# A minibinder for a short-chain dehydrogenase

The surface covered by this 83-residue minibinder comprised a β-strand near the target's N-terminus, the largely hydrophobic faces of several helices, and adjoining loops. The target was an NAD(P)-dependent dehydrogenase of the short-subunit alcohol dehydrogenase family, from Pseudomonadota.

Target sequence: MAIIFTSTFVGYSFAFPGTAAYAASKAGLIGLTQALAAEYGPQGVRVNAILPGAVDTEMYRGMNDTAESQTFVTGLHALKRVAKPEEIARSALYLASDDSSFVTGTASLVDGGASITRT

Starting binder: GPSPSARFRELEADQRRIVSDAITRRARRRGRRVVVIASRPSGLRGIDELDALHDVDKNRDELVDILDRALRIDNVLTVVALD

Structure prediction before any mutation:
């Protein structure tokens, strides 16, 4: 069995003003991931978190409906774009598969480099 | 008005739905058995699909414990990969 939690890069490697409660709860999932991986590893259960950057959805486009807002959000990423939902899905399924059989307890950034890009 | 944290939670809820659909579609194309469960304050979604899956019985108690603890922290999308 493999368990994947979807968290976010916010509260791990990136922060926005006004998101303290959101960031704290998302950071808590990372600690939970580590504790559960340690507890259930002996039973062959792997537990990992993925931490997406911005994802291109209708609500994302609705909340970022100006060129300036979209340029700001895309500019946060080293790849200079937001993720497609399928790109997040591929990362989740990697962690779900035997291709990651020795991967447990991790926080895996899927953020297009947003965590390490200075803008 | 709603706080920035509340706005991020709404955006995340929409992203979870869209990402869940993408995970399910890709897993089906690849012949992989996965269940996607949304942990929410009102309970778990997708847990009923687990009851129909015999392979989950092997680790059912562990899975229920994991999901219960995740719910106490936040609303989270949980992907459960079955053998």
């Amino acid at each position: 069995m493999a368990i994947i939690f979807t968290s976010t890069f916010v509260g791990y490697s990136f922060a926005f003003p006004g998101t303290a409660a959101y960031a704290a709860s998302k950071a808590g999932l990372i600690g939970l991931t580590q504790a559960l991986a340690a507890e259930y590893g002996p039973q062959g259960v792997r537990v990992n978190a993925i931490l997406p950057g911005a994802v291109d959805t209708e609500m994302y486009r609705g909340m970022n409906d100006t060129a300036e807002s979209q340029t700001f959000v895309t500019g946060l990423h080293a790849l200079k774009r937001v993720a497609k939902p399928e790109e997040i899905a591929r990362s989740a399924l990697y962690l779900a598969s035997d291709d990651s059989s020795f991967v447990t307890g991790t926080a895996s950034l899927v953020d297009g480099g947003a965590s390490i890009t200075r803008t | 008005g709603p706080s920035p944290s509340a706005r991020f939670r709404e955006l995340e809820a929409d992203q979870r739905r869209i990402v869940s659909d993408a995970i399910t579609r890709r897993a089906r194309r690849r012949g992989r058995r996965v269940v996607v469960i949304a942990s929410r304050p009102s309970g778990l979604r997708g847990i009923d699909e687990l009851d129909a899956l015999h392979d989950v019985d092997k680790n059912r108690d562990e899975l229920v414990d994991i999901l219960d603890r995740a719910l106490r922290i936040d609303n989270v999308l949980t992907v459960v990969a079955l053998d």

The binder met this surface mainly through its first helix, second helix and third strand. All structures and changes in binding were computed, not measured. Each variant was made from, and compared with, the best design so far, called the incumbent.

1. Glu12Gln and Gln15Thr together were predicted to weaken binding. In the binder's first helix, Glu12 had packed against target Tyr22 and formed a salt bridge with target Lys26, while Gln15 had rested on target Val55. The variant could not be placed reliably, so neither substitution could be singled out.

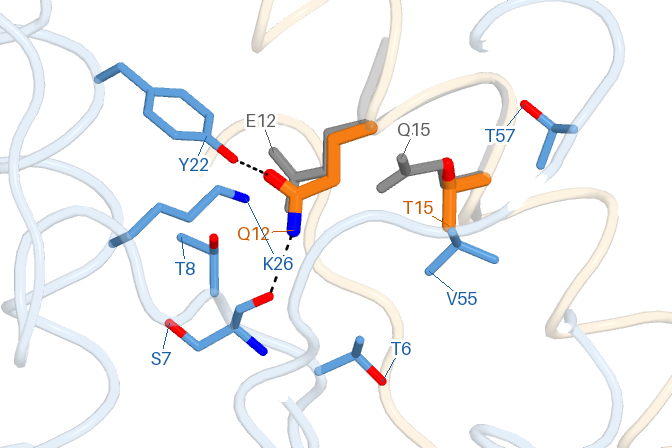
Glu12Gln and Gln15Thr near target Tyr22, Lys26 and Val55, with old side chains gray, new ones orange and target residues blue. These views use one predicted model apiece and draw its polar contacts as dashes; a bond that most other predictions lack is treated as absent in the text.

2. There was reason to expect that Ala22Arg, Leu77His and Val79Met made binding much weaker. Binder Ala22, in the first helix, had touched target Pro85, while Leu77 and Val79, in the third strand, had paired their backbones with target Thr6 and Ile4. No trustworthy structure emerged, leaving poorly accommodated bulk or polarity as only a possible cause.

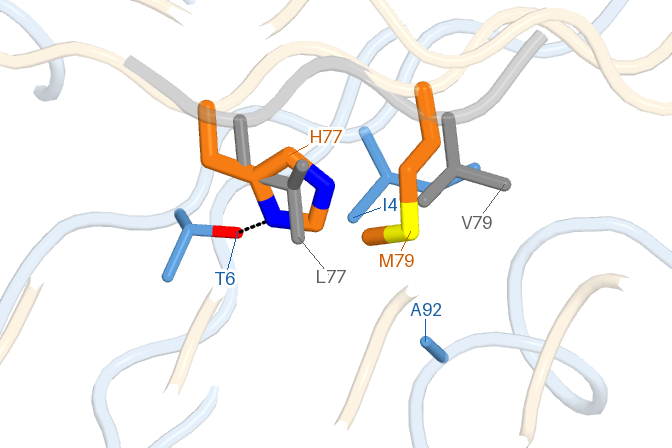
Val79Met and Leu77His beside target Ile4, Thr6 and Ala92.

3. With Glu12Gln, Arg60Val and Thr78Val, the binder likely ranked above the incumbent, and all three were kept. Val60 gave the second helix a new contact with target Met1. Val78 met target Phe5 as threonine had, but with a methyl replacing the hydroxyl, plausibly a better match for the ring. Gln12 gave up the salt bridge, while binder Gln15 gained hydrogen bonds to the backbone of target Gly53 and Val55. The credit could not be divided.

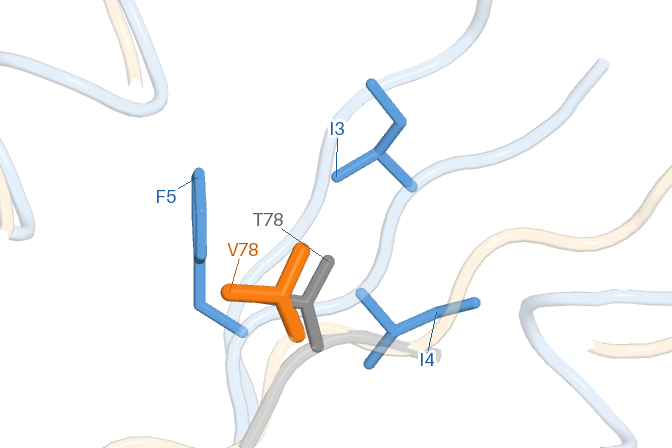
Thr78Val beside target Ile3, Ile4 and Phe5.

4. Per the model, Leu67Tyr moved binding sharply downward. This second-helix leucine had packed against target Phe5, whereas tyrosine found no lasting partner, and binder Leu63 lost target Ile3 and Leu36. The larger, hydroxyl-bearing ring probably fitted this hydrophobic patch poorly.

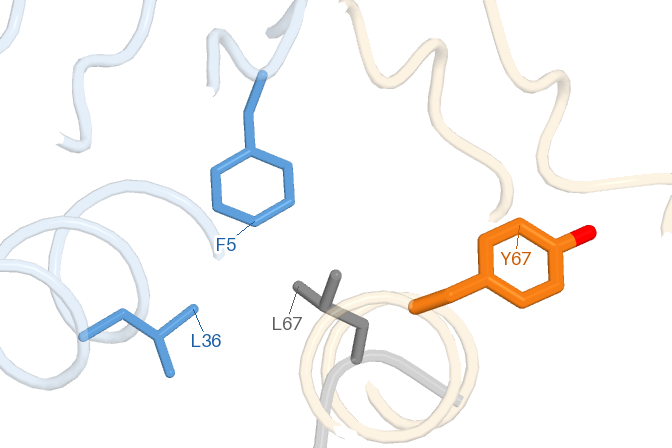
Leu67Tyr near target Phe5 and Leu36.

5. Against the incumbent, Glu10Tyr with Val76Ile likely lost on binding. Binder position 10 touched target Met63 either way. In the third strand, Ile76 retained target Lys26 and Leu29 but lost Phe5, and the second helix lost contacts with target Phe5 and Leu32. The extra carbon may have disturbed shared packing, though Tyr10 could also have contributed.

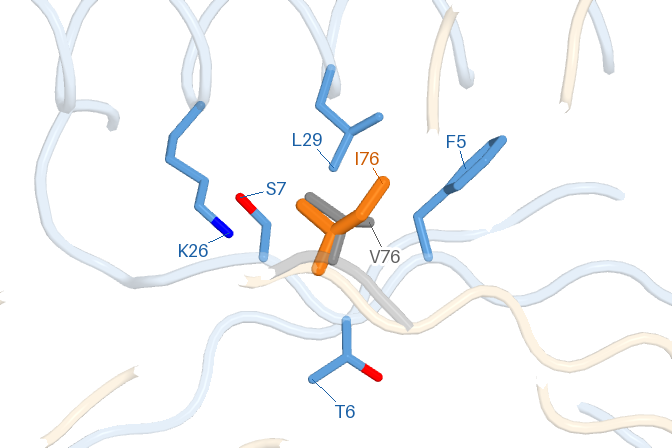
Val76Ile among target Phe5, Lys26 and Leu29.

6. For Leu71Gln, predicted binding deteriorated greatly. Leucine had joined the second helix to target Phe5 and Leu32, while glutamine held no steady contact. Binder Gln15 also lost its hydrogen bonds to the target backbone. In this arrangement, a polar amide was apparently a poor replacement between hydrophobic side chains.

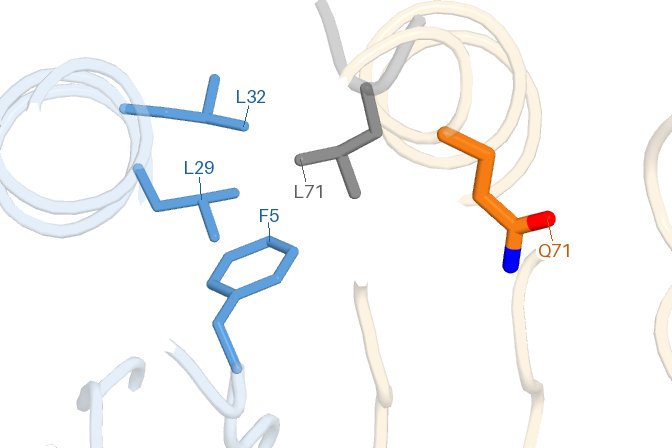
Leu71Gln near target Phe5, Leu29 and Leu32.

7. Val19Ala and Arg25Gln, both in the first helix, were expected to make binding weaker. Val19 had lain against target Val55 and Ile88, but alanine only grazed Ile88. Gln25 lost arginine's salt bridge to target Glu86. Either the thinner packing or the missing charge pair could have been responsible.

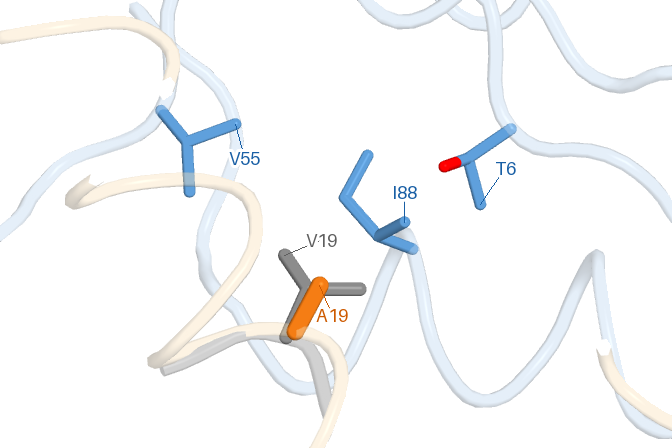
Val19Ala near target Thr6, Val55 and Ile88.

8. With Gln12Asp, the design likely ranked below the incumbent. Glutamine had only brushed target Thr8 and Tyr22, whereas aspartate packed against Tyr22 and formed a salt bridge with target Lys26. However, binder Gln15 lost its bonds to the target backbone, and binder Val19 lost target Val55. The short acidic side chain may have gained its partner by drawing the helix away from better contacts.

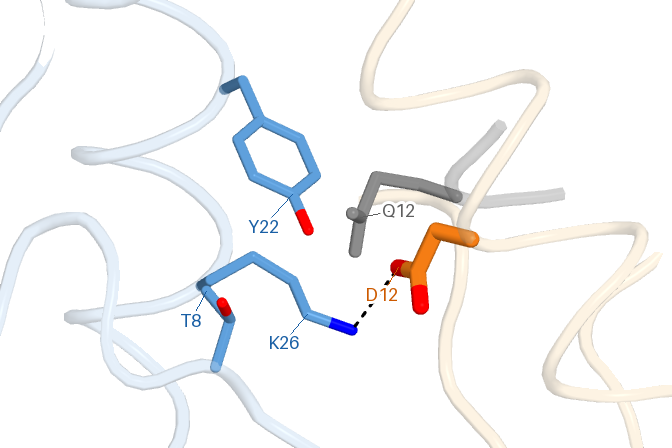
Gln12Asp beside target Thr8, Tyr22 and Lys26.

9. Modelled binding moved upward after Arg32Phe with Leu71Gln, and both were carried forward. In a binder loop, Phe32 exchanged arginine's contact with target Ser97 for the hydrophobic Leu93 and Ala96. The binder shifted, and position 71 left target Phe5 and Leu32 for Met1, Tyr40 and Val45, its amide hydrogen-bonding to target Gln43. Since Leu71Gln alone had fared badly, Phe32 apparently favored an arrangement in which glutamine had a polar partner.

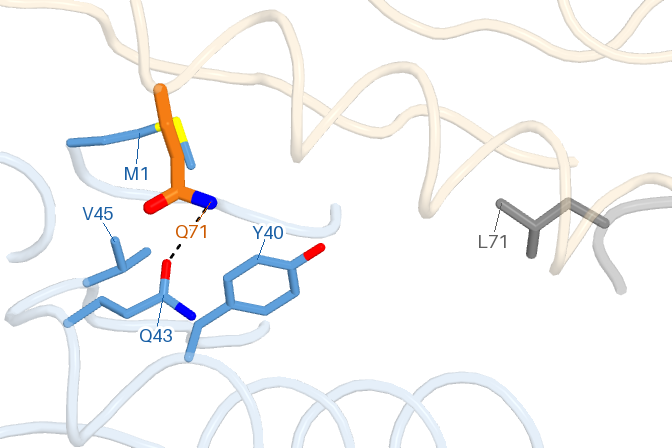
Leu71Gln near target Met1, Tyr40, Gln43 and Val45, with the old binder laid onto the new pose.

10. Phe8His with Asp68Ser was predicted to lose heavily to the incumbent. In the first helix, Phe8 had nestled among target Val10, Phe16, Thr19 and Tyr22; the more polar histidine retained only Phe16 and Thr19. In the second helix, Ser68 scarcely reached target Tyr40, to which aspartate had hydrogen-bonded. Both losses may have mattered.

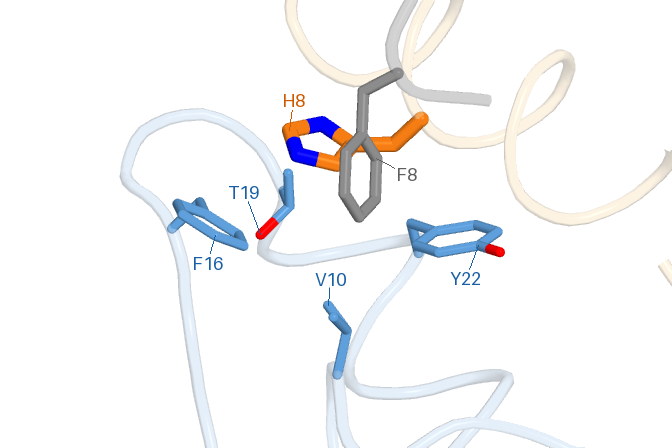
Phe8His among target Val10, Phe16, Thr19 and Tyr22.

11. For Arg9Lys with Ile37Val, computed binding improved, and the pair was retained. In the first helix, Lys9 lay against target Tyr22 just as arginine had. Position 37, in the binder's first strand, had no steady target contact before or after. The contacts did not explain the gain.

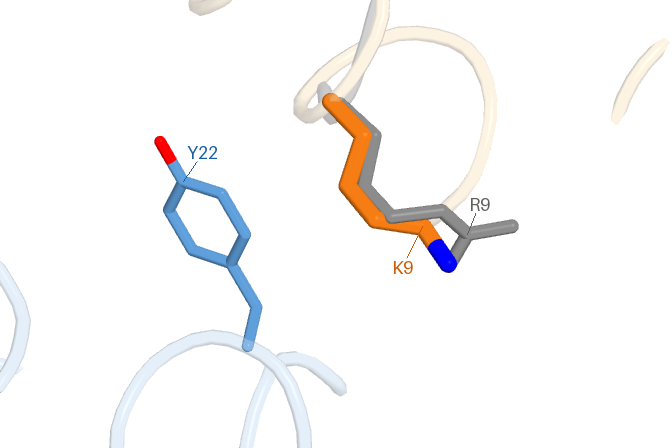
Arg9Lys beside target Tyr22.

12. There was reason to expect that Phe32Tyr left binding about the same, so Phe32 stayed. Tyrosine still packed against target Leu93, but replaced packing against target Ala96 with a hydrogen bond to its backbone. This loop position seemed to accept either aromatic ring.

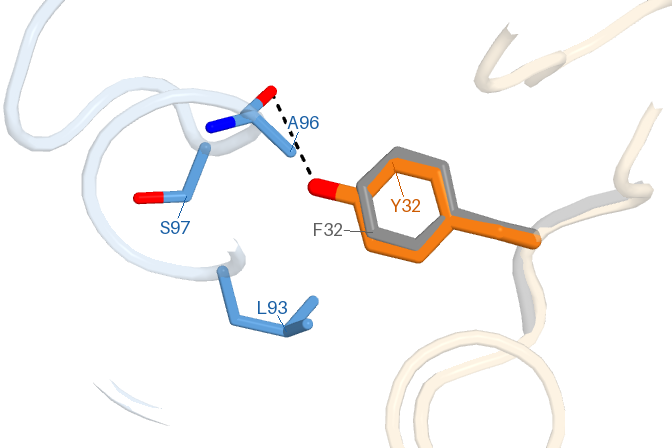
Phe32Tyr near target Leu93, Ala96 and Ser97.

13. With Leu11Ile and Leu77Ala, the binder likely ranked below the incumbent. In the first helix, Ile11 preserved leucine's contacts with target Met59, Tyr60 and Met63. Binder Leu77 had covered target Ala2, Ile4 and Ala96, whereas Ala77 merely skimmed the two alanines, and neighboring Val76 lost its backbone pairing with target Ala2. This pointed toward a loosened strand, although the substitutions were not separated.

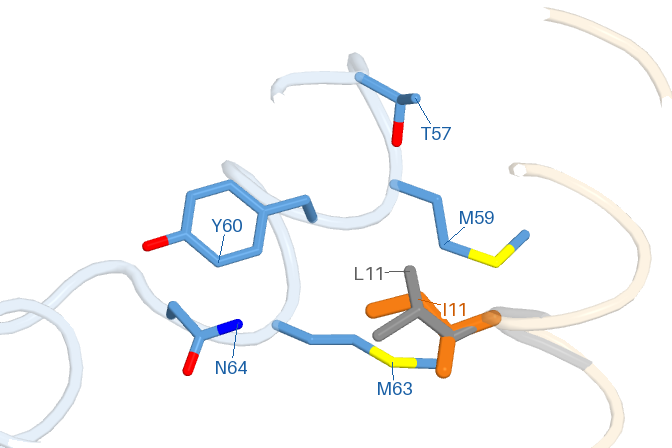
Leu11Ile beside target Met59, Tyr60 and Met63.

14. Per the model, binding rose after Asp55Tyr and Asp57Ala, and both were kept. Neither position, in the binder's second strand, steadily touched the target before or after, so contacts offered no explanation. Removing two nearby negative charges might have helped indirectly, as aspartate generally suits β-strands poorly.

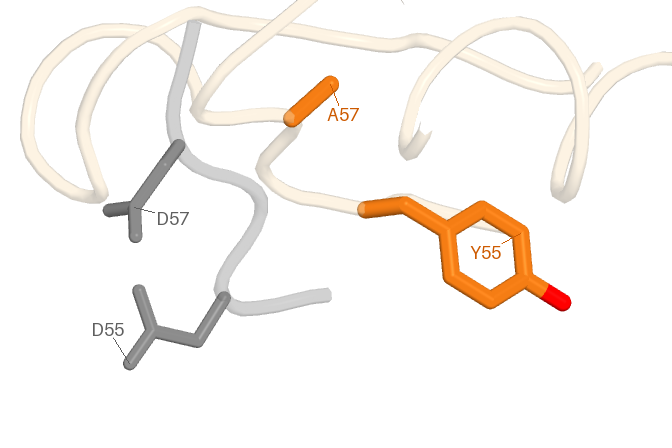
Asp55Tyr and Asp57Ala, with the old binder laid onto the new pose and no target residue close enough to draw.

15. Against the incumbent, Leu11Ala likely won on binding, and it was adopted. Leucine had touched target Met59, Tyr60 and Met63, while alanine reached only Met63, so contacts alone did not account for the result. A small, helix-favoring residue may have let the first helix settle more comfortably than the bulkier leucine or isoleucine did.

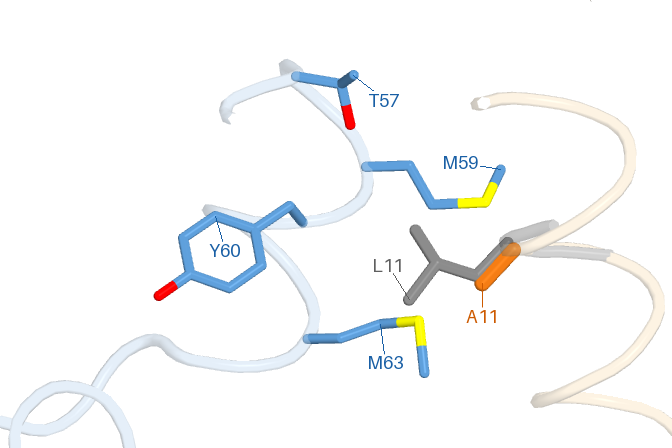
Leu11Ala beside target Met59, Tyr60 and Met63.

16. For Val19Leu with Val78Gly, predicted binding deteriorated steeply. Binder Leu19 kept target Ile88 but exchanged Val55 for Pro85, and binder Gln15 lost its bonds to the target backbone. Binder Val78 had packed against target Met1 and Ile3 and paired with the backbone of Ala2 and Ile4; glycine made only glancing contact with Met1 and Ala2. A more flexible strand, a displaced helix, or both could have explained the fall.

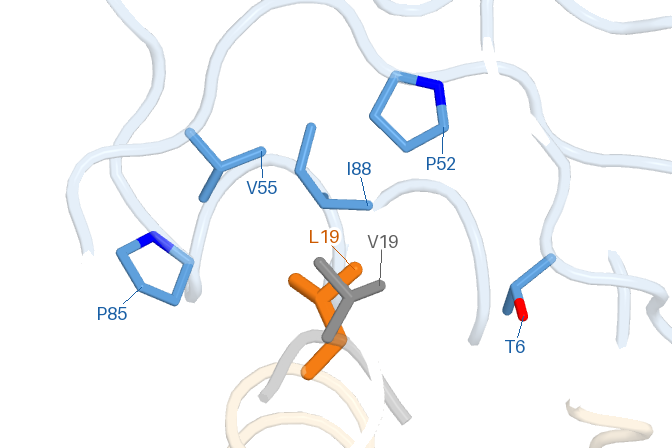
Val19Leu near target Val55, Pro85 and Ile88.

The best design was variant 15, predicted to bind far better than the start, with a confidently modelled interface. It carried Arg9Lys, Leu11Ala, Glu12Gln, Arg32Phe, Ile37Val, Asp55Tyr, Asp57Ala, Arg60Val, Leu71Gln and Thr78Val.

Final binder: GPSPSARFKEAQADQRRIVSDAITRRARRRGFRVVVVASRPSGLRGIDELDALHYVAKNVDELVDILDRAQRIDNVLVVVALD

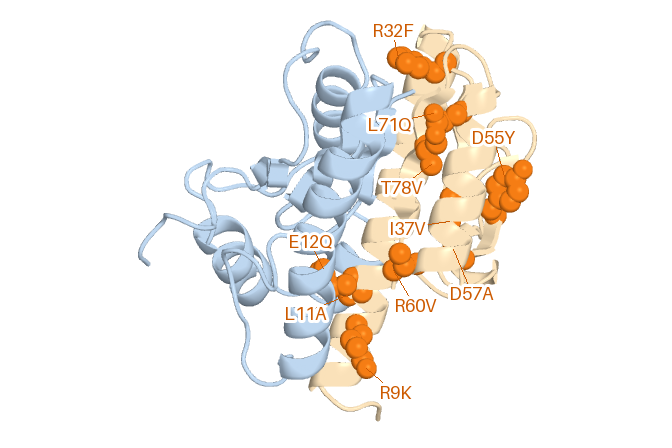
The whole final complex, with the target pale blue, the binder pale orange and side chains that differ from the start as orange spheres.

Along the binder's first helix, the predictions favored aromatic Phe8 against target Phe16 and Tyr22, a small residue at 11, and compact, hydrophobic Val19 between target Val55 and Ile88. They also favored neutral amides, with Gln12 bonding to target Thr8 and Tyr22, and Gln15 to the backbone of target Gly53 and Val55.

Elsewhere, they favored an aromatic ring at binder position 32 against target Leu93, accompanied by Gln71 reaching target Gln43. The second helix presented hydrophobic Val60, Leu63 and Leu67, with Asp68 bonding to target Tyr40. The third strand paired with the target backbone through Val76, Val78 and Val80, while Leu77 added packing.

The predictions argued against aspartate at binder position 12 and, before the binder shifted, against tyrosine at 67 or glutamine alone at 71. Variants that stripped side chains from 77 or 78, resized 19, or put histidine at 8 also fared worse, although each of those substitutions came with another.